# Editing a minibinder against an OmpA-like domain

The target is an OmpA-like domain-containing protein from Bacteroidota.

Target sequence: MKEKKEFIDPYILEIKLKKIEVGGSVVLRNVFFDTGSYELLPESKSELKRLIDFLINNKTLTIELEGHTDNVGSEEMNLNLSEMRAEAVYKYCVSKGIEESRMIFKGYGYSQPIASNDTPEGRALNRRTEFKITRK

Starting binder, 90 residues: MKVYAVIPDEYFEEDPDGGPNIYLAELVDKNGRLLEVHLLPYKKTKAPYVFLELDLDTGNVFLEPVSKKEAEELIKKYNIKVRTVKEENQ

Predicted complex (target, then binder):
Amino acid sequence: MKEKKEFIDPYILEIKLKKIEVGGSVVLRNVFFDTGSYELLPESKSELKRLIDFLINNKTLTIELEGHTDNVGSEEMNLNLSEMRAEAVYKYCVSKGIEESRMIFKGYGYSQPIASNDTPEGRALNRRTEFKITRK
Amino acid sequence: MKVYAVIPDEYFEEDPDGGPNIYLAELVDKNGRLLEVHLLPYKKTKAPYVFLELDLDTGNVFLEPVSKKEAEELIKKYNIKVRTVKEENQ
């Protein structure tokens, strides 16, 4: 303890560990779409690979893929957009070999914000894809 | 790039049905900025520590239960400085 100078990697300092229950949701932070689009951007591939590998290595899990928007635009438009985005992730996972029976998808529009829609930063956080573990 | 950690066993819980639990590992910088999120399926053992290796380029996760002596050796071997924090669930 006293023999070592404490060295902290300036990139990563801390790992926060949280148990996830059935019914718990996880934000897929690096799943990206252009404004108003449901076409997955190529920058999403590494995050989706991690999700797919997780599902492959945990074959009893089922999930709900969940789309969310900010509050810009009508409720109906955002419900549809969020569902199409969740479906795009679903279809991508199926294309990589995940069984359809292990996943459902649903759009929530802007009904479940995680940040304020009053700032551009909060709206960016609300424009997200999540998954929820539905069975272990 | 790989990230290494040694996690105290008390951070993990037994599942009464004997299966693994799922943990969210949030990697943060010194300012609390969230950099990465990883899913860790882990079945608790009797070991006092768990060695974690995260490959940030591939997303591969390796978790190995280890003794106290093994944990100390791994901390020295990899010069492990990353701390772990258990977050409360609500």

All structures and binding changes here are computed predictions, not measurements.

## 1. Is the binder improved by threonine in place of Val37?

The binder's Val37 sits in a strand and only grazes the target's Arg29.

Result: It appears so, and this candidate becomes the best design so far. Thr37 brushes the target's Arg29 and Arg50. A hydroxyl may suit these polar neighbours, though such faint contacts explain little.

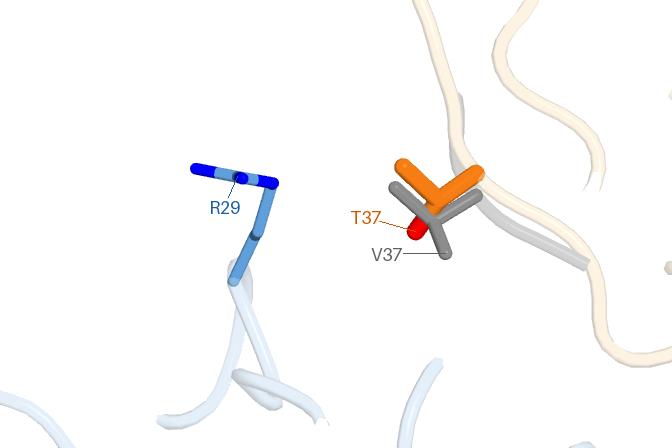
Threonine in place of Val37 near the target's Arg29, with the old side chain gray, the new one orange and target residues blue. Only one of the repeated predictions is pictured each time, with dashes for its possible hydrogen bonds; the text goes by what most predictions agree on, which may be fewer bonds.

## 2. Any binding penalty from arginine in place of Leu24?

Leu24, in the binder's second strand, pairs backbones with the target's Lys18 and rests against Lys18 and Ile20.

Result: Yes, a predicted penalty. Arg24 keeps those contacts and reaches the target's Val26, but its positive charge probably clashes with that of Lys18. The binder's Ile22 and Pro41 also lose packing.

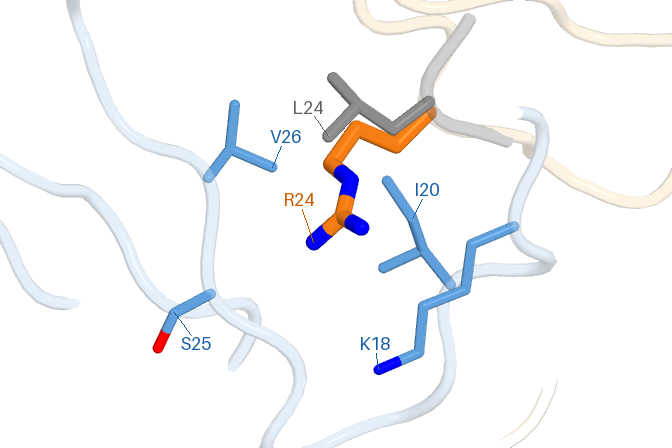
Arginine in place of Leu24, with the target's Lys18, Ile20, Ser25 and Val26.

## 3. Does the binder attach better with proline in place of Ile22?

In the same strand, Ile22 forms a backbone hydrogen bond with the target's Ile20 and nestles against Phe54 and Ile133.

Result: No, it is predicted to attach far less well. Pro22 retains the hydrogen bond and touches the target's Ile20 and Phe54, but misses Ile133. Its short, rigid ring likely fits both the strand and this hydrophobic patch poorly.

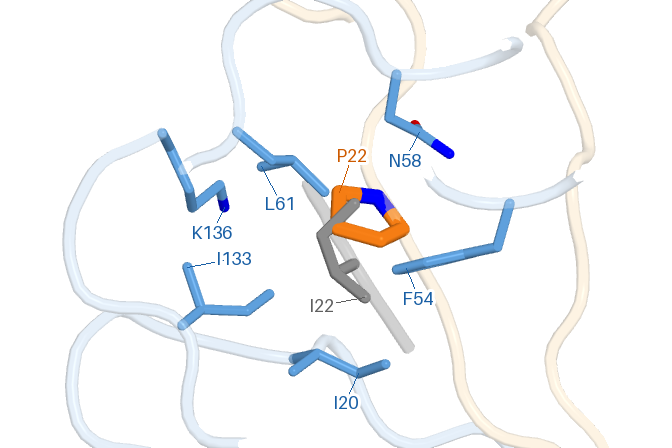
Proline in place of Ile22, with target residues including Ile20, Phe54 and Ile133.

## 4. Is affinity gained or lost with phenylalanine in place of Val28 and leucine in place of Glu87?

Both binder residues lean on the target's Lys16, with which Glu87, in a loop, also forms a salt bridge.

Result: The candidate gains predicted affinity, and both edits are kept. Phe28 makes the same contacts as valine. Leu87 gives up the salt bridge but lies against the target's Lys16, Leu17 and Lys18. Lysine's long carbon stem can make a good hydrophobic partner, though either edit could be responsible.

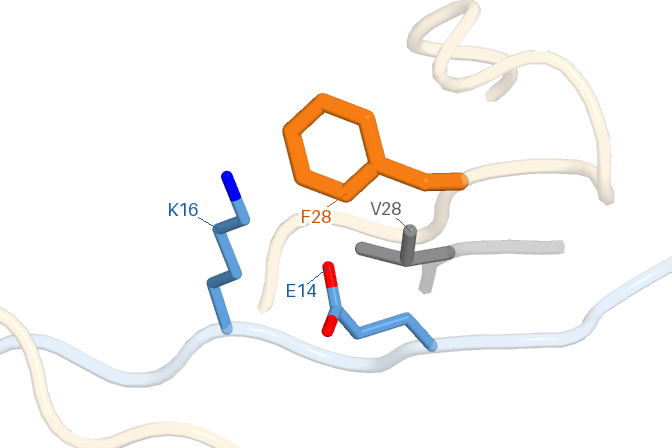
Phenylalanine in place of Val28, with the target's Glu14 and Lys16.

## 5. What is the effect of arginine in place of Leu34?

The binder's Leu34 lies in a loop, against the target's Arg29.

Result: Strongly negative, in the prediction. Arg34 loses that packing and brings two positive charges together, so repulsion is a likely cause.

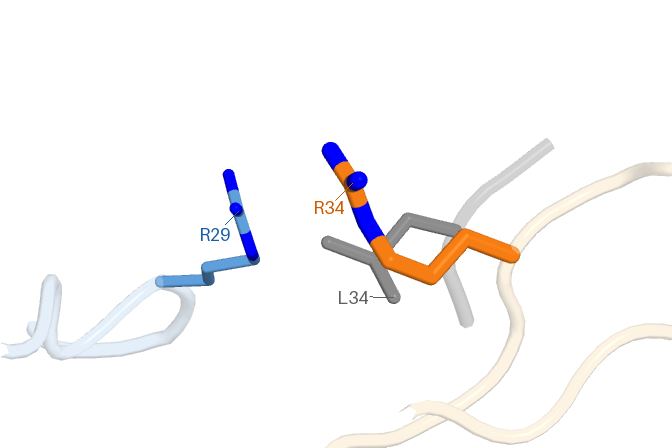
Arginine in place of Leu34, with the target's Arg29.

## 6. Is the binder improved by aspartate in place of Glu36?

Glu36, in the binder's third strand, has no consistent contact with the target.

Result: It appears so, by a large margin, and the edit stays. Asp36 forms a salt bridge with the target's Arg50, which sits on a helix. The charge is unchanged, so the shorter side chain probably just places it better.

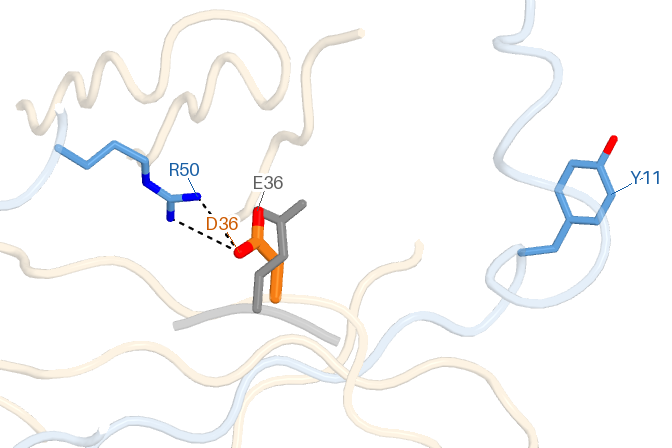
Aspartate in place of Glu36, with the target's Tyr11 and Arg50.

## 7. Any penalty from phenylalanine in place of Tyr11 and isoleucine in place of Leu87?

The binder's Tyr11 reaches from a loop to the target's Leu17. Leu87 covers the target's Lys16 and Lys18 and pairs backbones with Leu17.

Result: Yes, predicted binding suffers. Both replacements keep their contacts, leaving no obvious local cause. Elsewhere, the binder's Leu24 and Glu26 lose their side-chain hold on the target's Lys18, which may contribute.

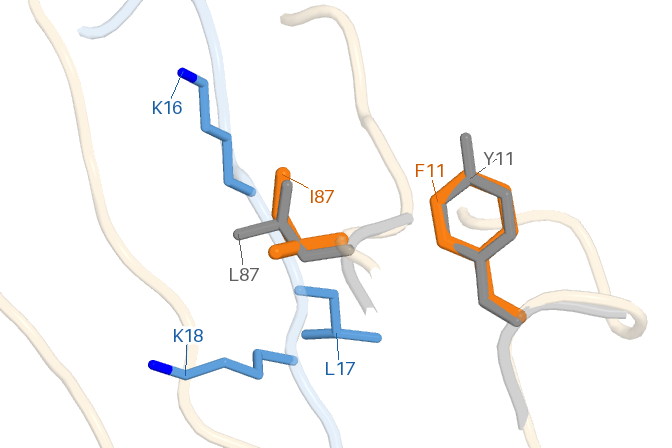
Isoleucine in place of Leu87 and phenylalanine in place of Tyr11, with the target's Lys16, Leu17 and Lys18.

## 8. Does the binder attach better with isoleucine in place of Leu24 and leucine in place of Phe28?

Along the binder's second strand, Leu24 meets the target's Lys18 and Ile20, while Phe28 meets Glu14 and Lys16.

Result: No, the modelled attachment is much weaker. Both positions keep their partners, and Ile24 even adds the target's Val26. The contacts do not explain the drop or show which edit causes it.

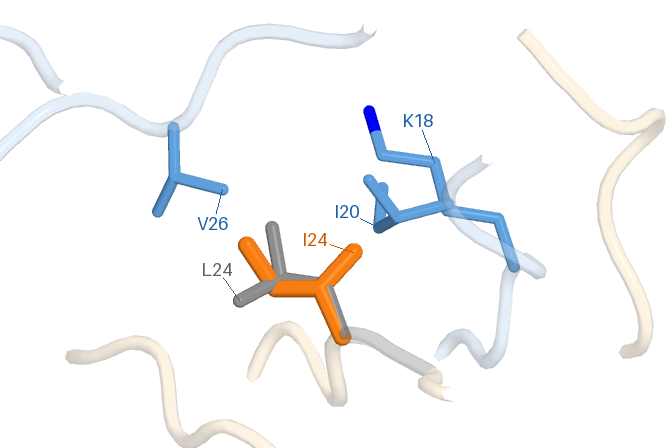
Isoleucine in place of Leu24, with the target's Lys18, Ile20 and Val26.

## 9. Is affinity gained or lost with isoleucine in place of Leu35 and serine in place of Pro41?

In the binder's third strand, Leu35 skims the target's Leu13 and Arg29, and Pro41 rests on the target's Asn58.

Result: Predicted affinity rises, and both edits carry forward. Ile35 remains peripheral, while Ser41 touches the target's Phe54 and hydrogen-bonds to Asn58. Proline's side chain cannot make that bond, so it is a plausible reason, although neither edit is tested alone.

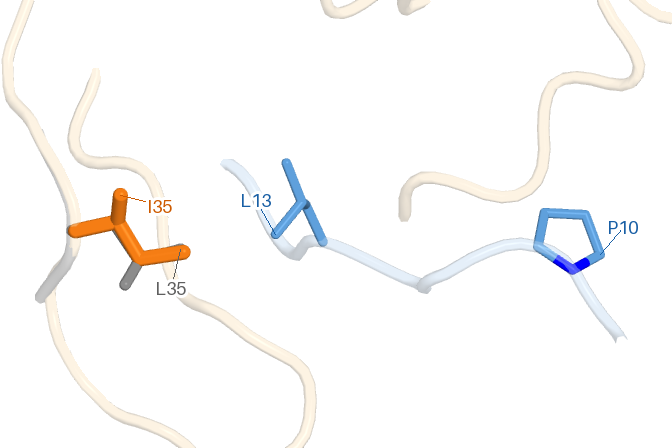
Isoleucine in place of Leu35, with the target's Pro10 and Leu13.

## 10. What is the effect of leucine in place of Ala5 and tyrosine in place of Val85?

The binder's Ala5 hardly reaches the target's Ile15. Val85, in the sixth strand, touches the target's Glu14 and forms backbone hydrogen bonds with Ile15 and Leu17.

Result: Negative for predicted binding. Leu5 now packs against Ile15, but Tyr85 loses both hydrogen bonds. The bulky ring may disturb the strand pairing, outweighing any gain from leucine.

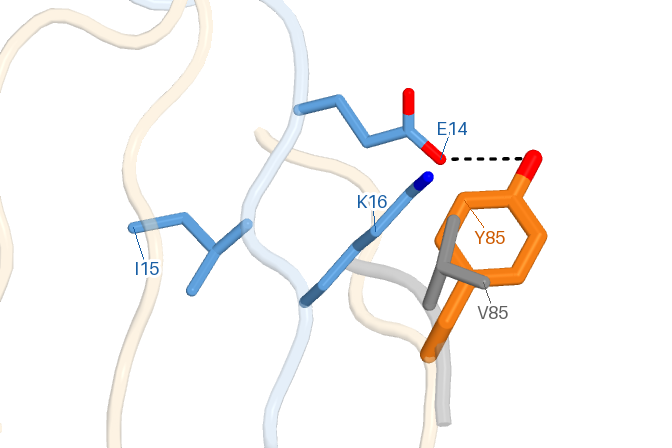
Tyrosine in place of Val85, with the target's Glu14, Ile15 and Lys16.

## 11. Is the binder improved by tyrosine in place of Arg83?

Also in the sixth strand, Arg83 forms a salt bridge with the target's Glu14 and backbone hydrogen bonds with Leu13 and Ile15.

Result: It appears not; predicted binding worsens. Tyr83 merely brushes those three residues. Without a positive charge to pair with Glu14, this stretch probably sits less securely.

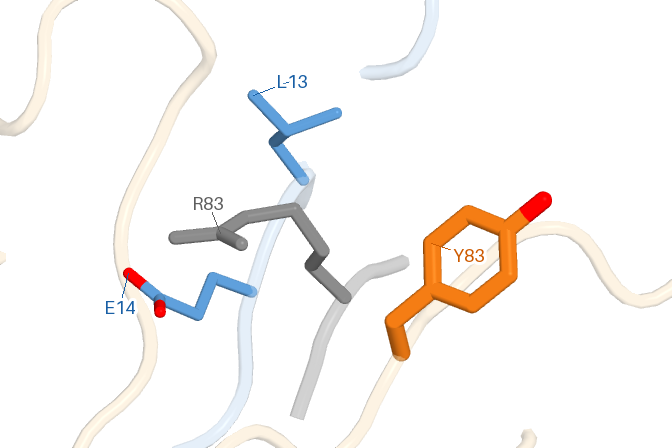
Tyrosine in place of Arg83, with the target's Leu13 and Glu14.

## 12. Any penalty from aspartate in place of Ser41 and tyrosine in place of Leu56?

The binder's Ser41 hydrogen-bonds to the target's Asn58, and the loop backbone at Leu56 does the same with the target's Arg50.

Result: Yes, a computed penalty. Asp41 still touches the target's Phe54 and Asn58, and Tyr56 finds the target's Tyr11, but both hydrogen bonds disappear. Either loss could matter.

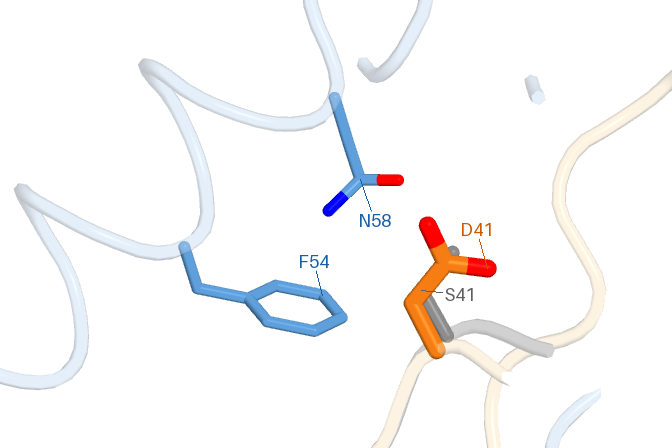
Aspartate in place of Ser41, with the target's Phe54 and Asn58.

## 13. Does the binder attach better with aspartate in place of Tyr23 and tyrosine in place of Lys81?

Tyr23, in the binder's second strand, spreads across the target's Leu17, Lys18 and Lys19. Lys81 has only a glancing contact with the target's Asp9.

Result: No, it is expected to attach far less well. Asp23 touches Lys18 and hydrogen-bonds to the backbone of Lys19, but leaves Leu17. Tyr81 just skirts the target from Pro10 to Leu13. Losing the broad ring at position 23 is the likelier culprit, though the edits are not separated.

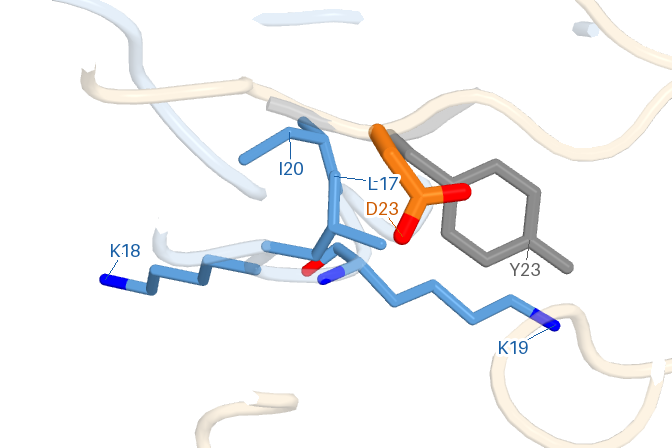
Aspartate in place of Tyr23, with the target's Leu17, Lys18, Lys19 and Ile20.

## 14. Is affinity gained or lost with methionine in place of Arg83?

The binder's Arg83 pairs its charge with the target's Glu14 and its backbone with Leu13 and Ile15.

Result: The candidate loses predicted affinity. Met83 keeps only the backbone bond to Ile15. Methionine is long and flexible like arginine, so this result and the tyrosine one both suggest that the charge matters.

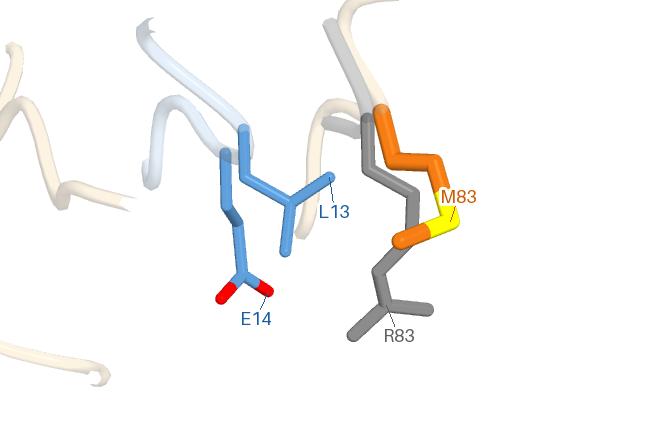
Methionine in place of Arg83, with the target's Leu13 and Glu14.

## 15. What is the effect of isoleucine in place of Leu24 and arginine in place of His38?

The binder's Leu24 now lies against the target's Lys18, Ile20 and Val26. His38, in the third strand, grazes the target's Arg50.

Result: Negative, as modelled. Ile24 misses Val26, and Arg38 puts a positive charge beside Arg50, which loses its hydrogen bonds to the binder's Thr37 and Leu56. Repulsion is plausible, but isoleucine at position 24 also features in candidate 8 and may share the blame.

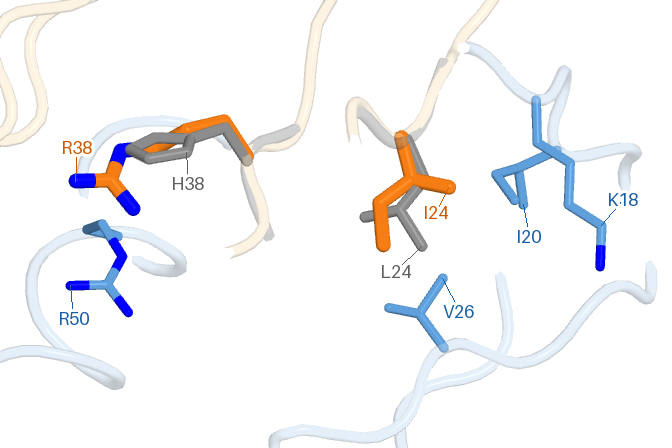
Isoleucine in place of Leu24 and arginine in place of His38, with the target's Lys18, Ile20, Val26 and Arg50.

## 16. Is the binder improved by leucine in place of Phe12?

Phe12 extends from a binder loop onto the target's Leu17.

Result: It appears not; computed binding weakens. Leu12 scarcely reaches Leu17, and the binder's Tyr11 and Tyr23 lose it too. The three rings may work as a cluster that a smaller side chain loosens.

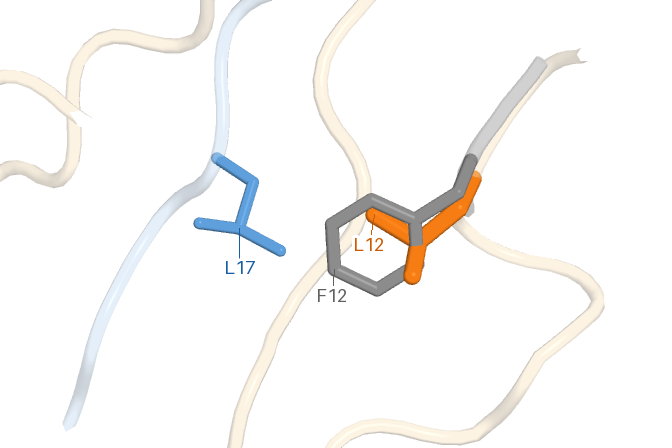
Leucine in place of Phe12, with the target's Leu17.

## 17. Any penalty from methionine in place of Leu52?

Leu52, in the binder's fourth strand, makes only faint contact with the target's Ile15.

Result: None predicted, and no bonus either, so leucine stays. Met52 is just as marginal, which probably explains why this hydrophobic swap matters little.

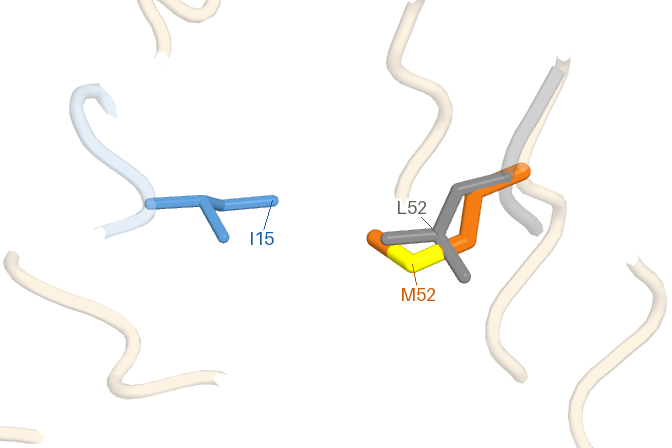
Methionine in place of Leu52, with the target's Ile15.

## 18. Does the binder attach better with valine in place of Leu34 and proline in place of Leu56?

Both sit in binder loops, Leu34 against the target's Arg29 and Leu56 with its backbone hydrogen-bonded to the target's Arg50.

Result: No, the predicted attachment is weaker. Both contacts survive, and Val34 adds a backbone hydrogen bond to Arg29. The cause may lie farther off, where the binder's Leu24 and Glu26 lose side-chain contact with the target's Lys18, and Leu39 with Val26.

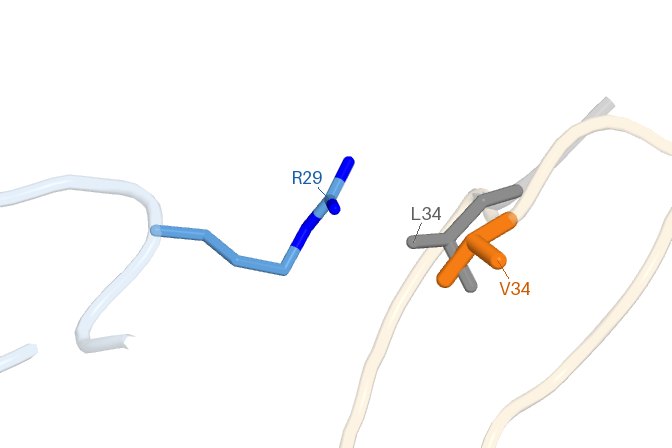
Valine in place of Leu34, with the target's Arg29.

## What this target wants from a binder

The best design overall is candidate 9, which carries Phe28, Ile35, Asp36, Thr37, Ser41 and Leu87. It is predicted to bind far better than the start, with a confidently modelled interface.

Final sequence: MKVYAVIPDEYFEEDPDGGPNIYLAELFDKNGRLIDTHLLSYKKTKAPYVFLELDLDTGNVFLEPVSKKEAEELIKKYNIKVRTVKLENQ

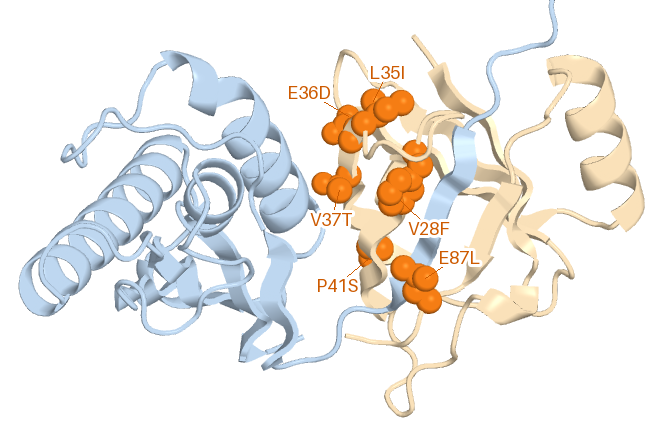
The final complex, with the target pale blue, the binder pale orange and side chains that differ from the start as orange spheres.

The predictions favor backbone pairing along the target from Leu13 to Ile20, through binder positions 22, 24, 26, 28, 83, 85 and 87. Around it they favor hydrophobic cover: rings at 11, 12 and 23 over the target's Leu17, Ile22 against Phe54 and Ile133, and Leu24 against Lys18 and Ile20. Phe28 and Leu87 on the target's Lys16 are supported as a pair.

They also favor well-placed charges, with the binder's Asp36 facing the target's Arg50 and Arg83 facing Glu14. Threonine suits position 37, and serine at 41, introduced together with Ile35, offers a hydrogen bond to the target's Asn58.

The predictions argue against positive charge beside the target's Lys18 or Arg29, and possibly Arg50. They also discourage proline at 22, leucine at 12 and uncharged replacements at 83. On the weaker evidence of paired edits, avoid isoleucine at 24, aspartate at 23 and a bulky ring at 85.